Shaping a nanobody against a DUF4258 protein

A glutamate stands on a strand of the target, an acidic side chain in a site that also includes hydrophobic helix residues and several polar loops. The target is a DUF4258 domain-containing protein from Methanospirillum, and the binder is a nanobody. Every structure and outcome here reflects a model's computed view of the interface, and none is a laboratory measurement.

Target sequence: MTFAPEINQTSTHSGTGSTLELTEDKILKTFERIHILVDTRSIIFSAHARTRMFERGISSEDILPILSKGEIIETYDDDTPCPSFLMLGYIHDSVLHIVIAVCEDHIKIVTVYHPDNRWINDKMRR

Starting nanobody: DVQLQESGGGSVQAGGSLTLSCTASGLGIRLQAMGWYRQAPGKERELIATINFLRLAWYKDSVQGRFIITRDNTGDNTKSTVTLQMNRLKPEDTAVYYCNTGPFLGRPETWGQGTRVTVSS

Numbering runs sequentially along each chain, without an antibody scheme. The glutamate is target E71. Substitutions are always in the binder, and each variant is built on the running best, initially the starting design.

Relative to the running best, L56I makes the nanobody a much poorer predicted binder. In CDR2, L56 rests against target S68 and K69, whereas the variant has no reliable placement. Isoleucine branches closer to the backbone than leucine, so shape may matter here as well as hydrophobicity.

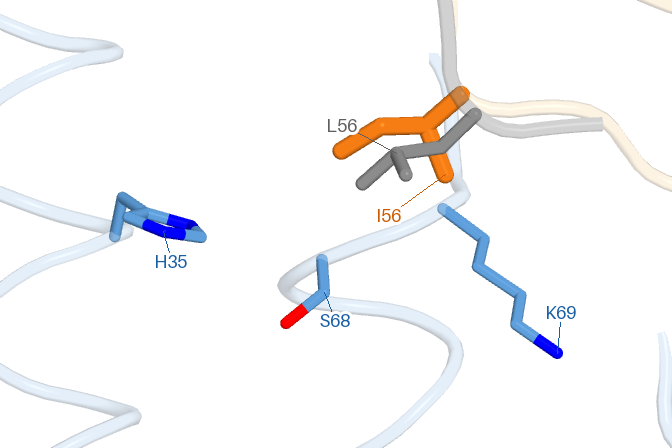
L56I beside target H35, S68 and K69, with the old side chain gray, the new one orange and target residues blue. The close-ups each come from a single predicted structure, whose polar contacts are dashed; some don't hold up in repeat predictions, and the text doesn't count them.

Predicted binding under L31I is severely impaired. In CDR1, L31 lies against target E24, I27 and L28 on a helix. With isoleucine, the complex cannot be modelled with confidence, which suggests a close fit for leucine.

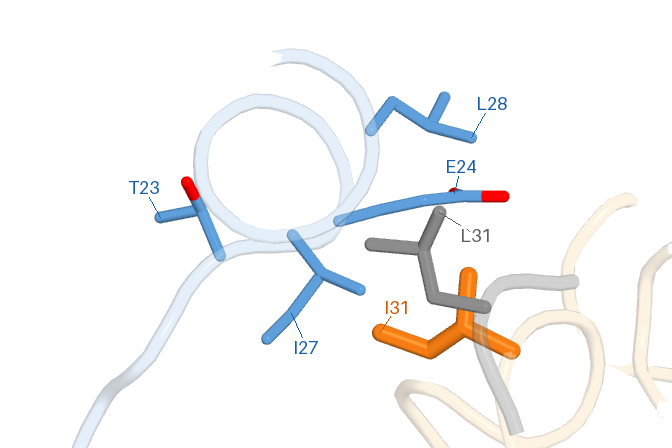
L31I with target T23, E24, I27 and L28.

In the L31R+E109G variant, the modelled association is far weaker than in the running best. Arginine brings charge to the largely hydrophobic contact of L31. Glycine removes the CDR3 side chain that hydrogen-bonds to target N121 and touches K123 and M124. No dependable pose emerges, and either change could be responsible.

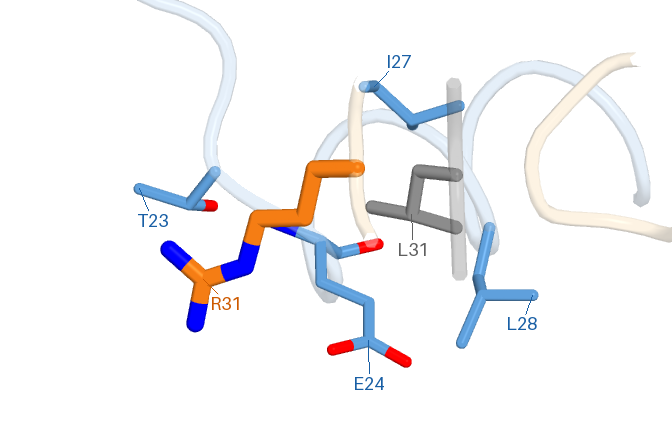
L31R with target T23, E24, I27 and L28.

For E109Q, predicted binding is lower. Glutamine still lies against target K123 and M124 but loses the hydrogen bond to N121, while binder N100 and G102 lose theirs to K123. The negative charge of glutamate may help hold CDR3 beside this lysine-bearing loop.

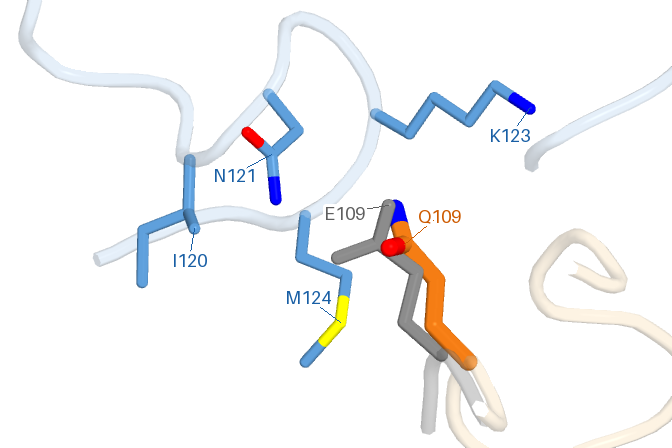
E109Q with target I120, N121, K123 and M124.

A33N+F104L makes the nanobody a better predicted binder, and the pair is carried forward. In CDR1, A33 merely touches target E71, whereas asparagine adds a hydrogen bond, its amide being a natural partner for a carboxylate. In CDR3, F104 lies against target I27, while leucine only grazes I72. The new bond is a plausible source of the gain, but neither substitution is tested alone. Binder N100 and G102 again lose their bonds to target K123, so those appear dispensable.

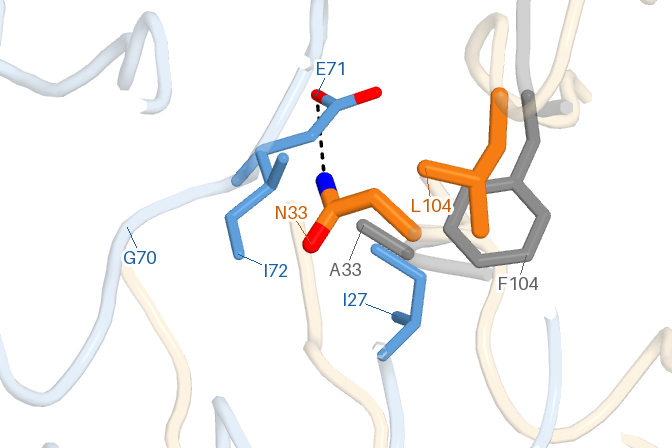
A33N+F104L with target I27, G70, E71 and I72.

Under G102I+P103F, computed binding is greatly impaired. In CDR3, G102 just brushes target E71 and K123, and P103 sits against I73, K123 and M124. The variant finds no convincing pose. Both substitutions add bulk and alter backbone preferences, so either might distort the loop.

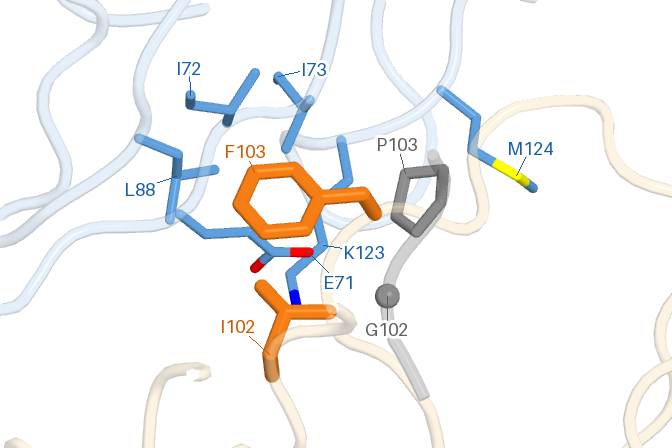
G102I+P103F laid onto the earlier design's pose, with target E71, I72, I73, L88, K123 and M124.

In the L31E+F53N variant, the predicted interaction is much weaker than in the running best. L31 covers target E24, I27 and L28, and F53 in CDR2 covers L28 and F31. No pose is trustworthy once both become polar. A likely reason is the loss of hydrophobic cover on the helix, perhaps compounded by placing an acid near target E24.

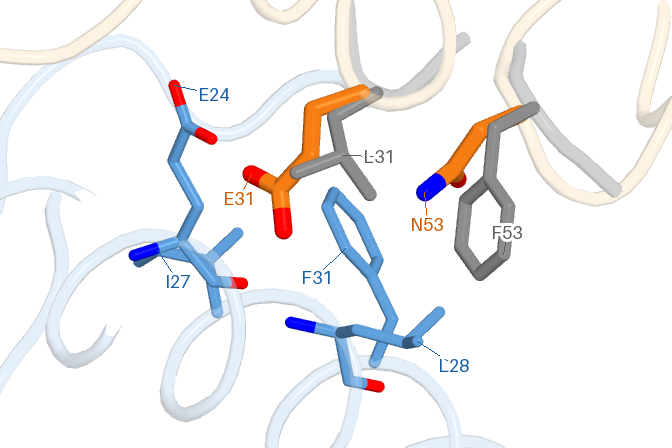
L31E+F53N laid onto the earlier design's pose, with target E24, I27, L28 and F31.

For W58F, predicted binding is higher, and the substitution joins the running best. In CDR2, tryptophan lies against target Y90 and hydrogen-bonds to the backbone of H92. Phenylalanine gives up that bond but keeps Y90 and reaches I66, K69 and G89, while framework D61 of the binder gains contact with target H92. The smaller ring may settle more comfortably into this surface.

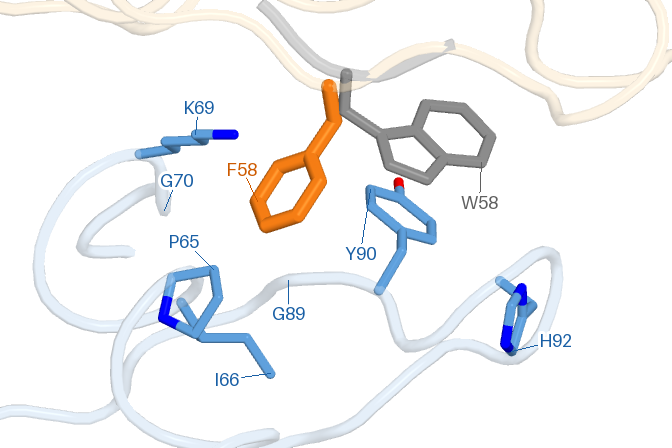
W58F with target P65, I66, K69, G70, G89, Y90 and H92.

Relative to the running best, G28L gives a poorer predicted binder. The CDR1 glycine hydrogen-bonds through its backbone to target E24, and leucine replaces that bond with simple packing. Binder L105 gains target I27, but binder F58 slips away from I66, K69 and G89. Glycine may permit the backbone geometry that the bond requires.

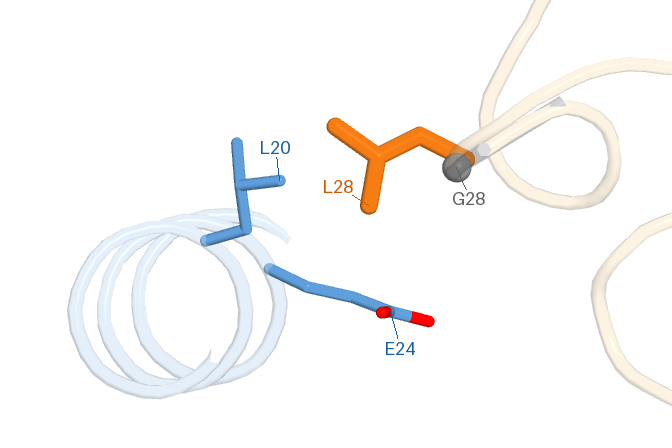
G28L with target L20 and E24.

Modelled binding under F53P is improved, and the proline is kept. Phenylalanine contacts target L28 and F31, while proline retains only F31. Binder L54 gains target E32 and binder L105 gains I27, although binder L27 leaves target L20 and binder F58 leaves I66 and K69. These exchanges do not clearly explain the gain, but proline may steady CDR2 while preserving a nonpolar contact.

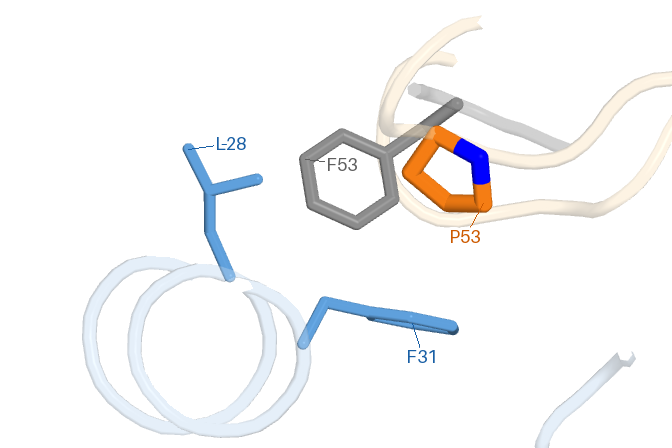
F53P with target L28 and F31.

In the L56P+L105M variant, the computed association is far weaker than in the running best. L56 rests on target S68 and K69, and L105 in CDR3 on I27, but the variant cannot be placed reliably. Proline shortens the side chain and constrains the backbone, while methionine is more flexible than leucine. The earlier L56I result casts suspicion on position 56 without clearing L105M.

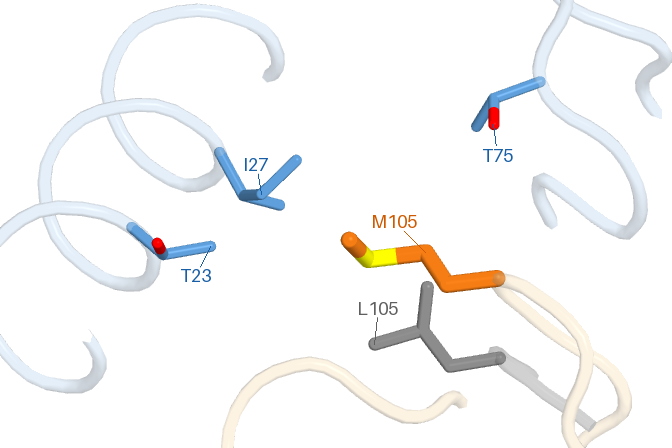
L105M with target T23, I27 and T75.

For L31M+G102L, predicted binding is much lower. Methionine changes the shape presented to target E24, I27 and L28, and leucine adds bulk where glycine scarcely meets E71 and K123. No credible pose results. Both positions have appeared in other variants with large losses, so the cause remains open.

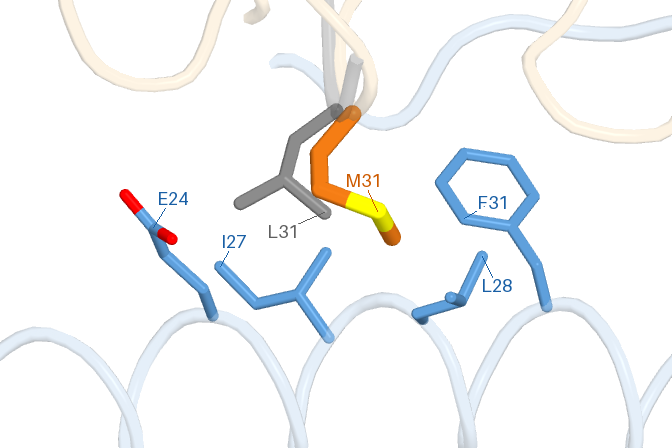
L31M from L31M+G102L, laid onto the earlier design's pose, with target E24, I27, L28 and F31.

L27Y+E109S makes the nanobody a poorer predicted binder than the running best. In CDR1, L27 only skims target E24, whereas tyrosine lies against L20 and E24. Serine at 109 keeps target M124 but loses N121, even as binder N100 regains its bond to target K123 and binder P108 meets M124. The missing N121 bond echoes E109Q and may account for the decline, though the tyrosine could contribute.

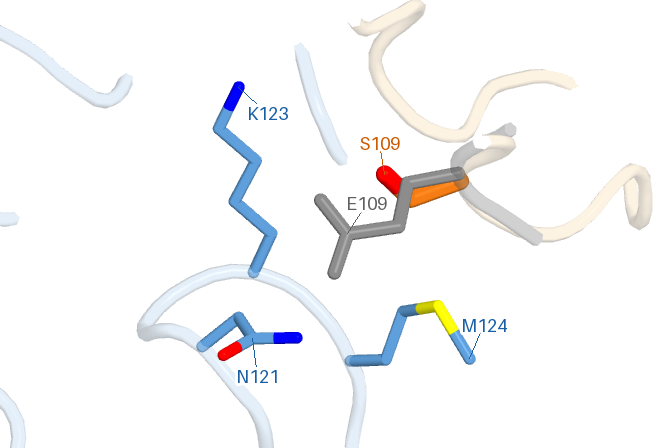
E109S with target N121, K123 and M124.

Predicted binding under L56R is heavily impaired. Arginine leaves target S68 and K69 to hydrogen-bond with H35, and the whole pose shifts. Binder N52 also bonds to H35, giving up the backbone of S68, while binder N33 loses its bond to target E71 and framework L47 leaves target Y90. The new contacts apparently cannot repay these losses. Together with L56I, this suggests that leucine helps seat CDR2.

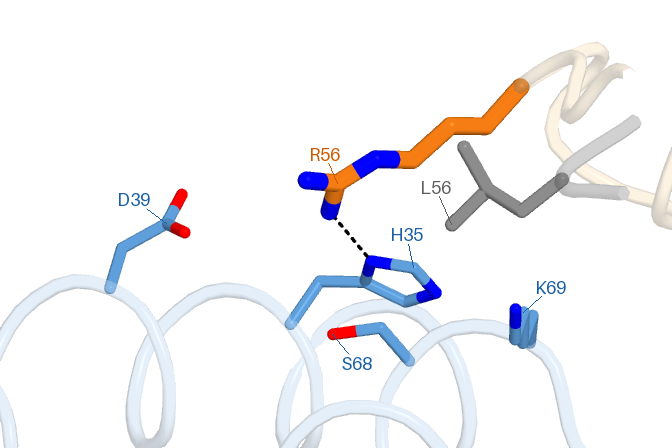
L56R with target H35, D39, S68 and K69.

In the L104S variant, the modelled interaction is much weaker than in the running best. L104 by now lies against target I27 and I72. Serine instead touches I73 and hydrogen-bonds to E71, while binder N33 loses its own bond to that glutamate. Binder N52 also loses the backbone of target G70, and binder L105 leaves target I27. A small hydroxyl seems a poor exchange for hydrophobic packing between helix and strand.

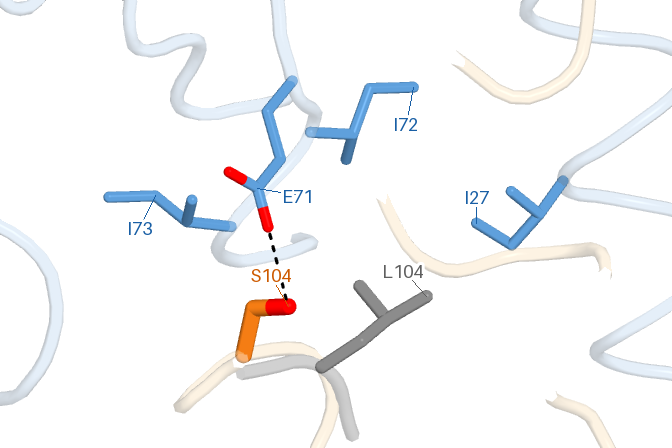
L104S with target I27, E71, I72 and I73.

For N33K, predicted binding is far lower. Asparagine touches and hydrogen-bonds to target E71, but with lysine no reliable complex is found. Although the charges are complementary, lysine may be too long for a space that accommodates alanine and asparagine.

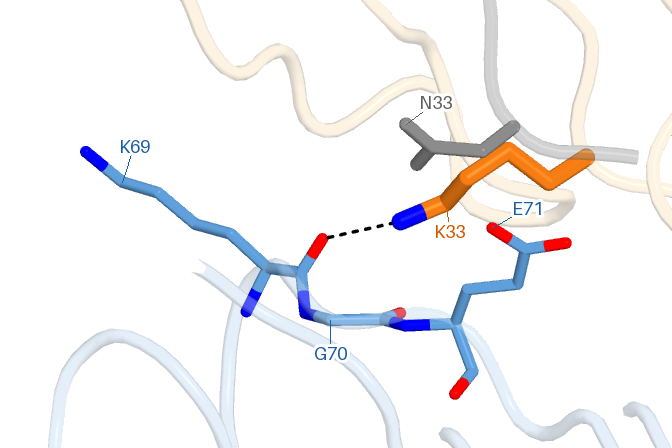
N33K with target K69, G70 and E71.

The best design overall combines A33N, F53P, W58F and F104L. It is predicted to bind far better than the start, with a confidently modelled interface.

Final nanobody: DVQLQESGGGSVQAGGSLTLSCTASGLGIRLQNMGWYRQAPGKERELIATINPLRLAFYKDSVQGRFIITRDNTGDNTKSTVTLQMNRLKPEDTAVYYCNTGPLLGRPETWGQGTRVTVSS

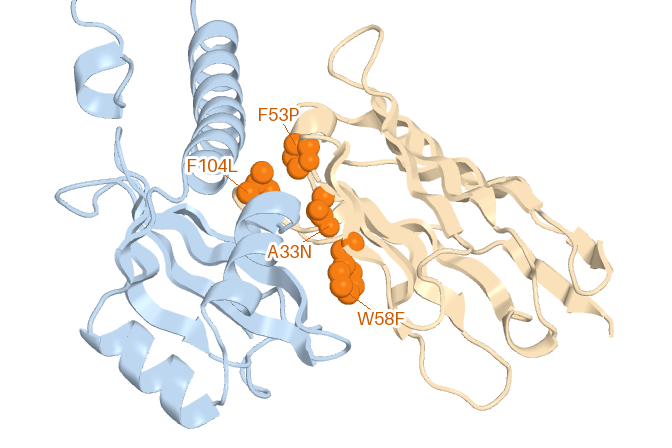
The whole final complex, with the target pale blue, the binder pale orange and side chains that differ from the start as orange spheres.

Against this target, the predictions favor closely fitting nonpolar side chains on the helix bearing I27, L28 and F31. The binder supplies L31, P53, L54, L104 and L105, with L104 also reaching target I72. They also favor leucine at binder position 56 against target S68 and K69, phenylalanine at 58 against target Y90, and the retained G102 and P103 beside target K123.

The favored polar contacts are binder N33 to target E71, binder E109 to target N121, and the backbone of binder G28 to target E24. Binder N52 bonds to the target backbone from S68 to G70, and framework K60 and D61 engage target D93 and H92, although these binder positions are untested. The predictions argue against replacing binder L31 or L56, even with isoleucine, and against a long side chain at 33, a small polar one at 104, bulk at 28, or loss of the acid at 109.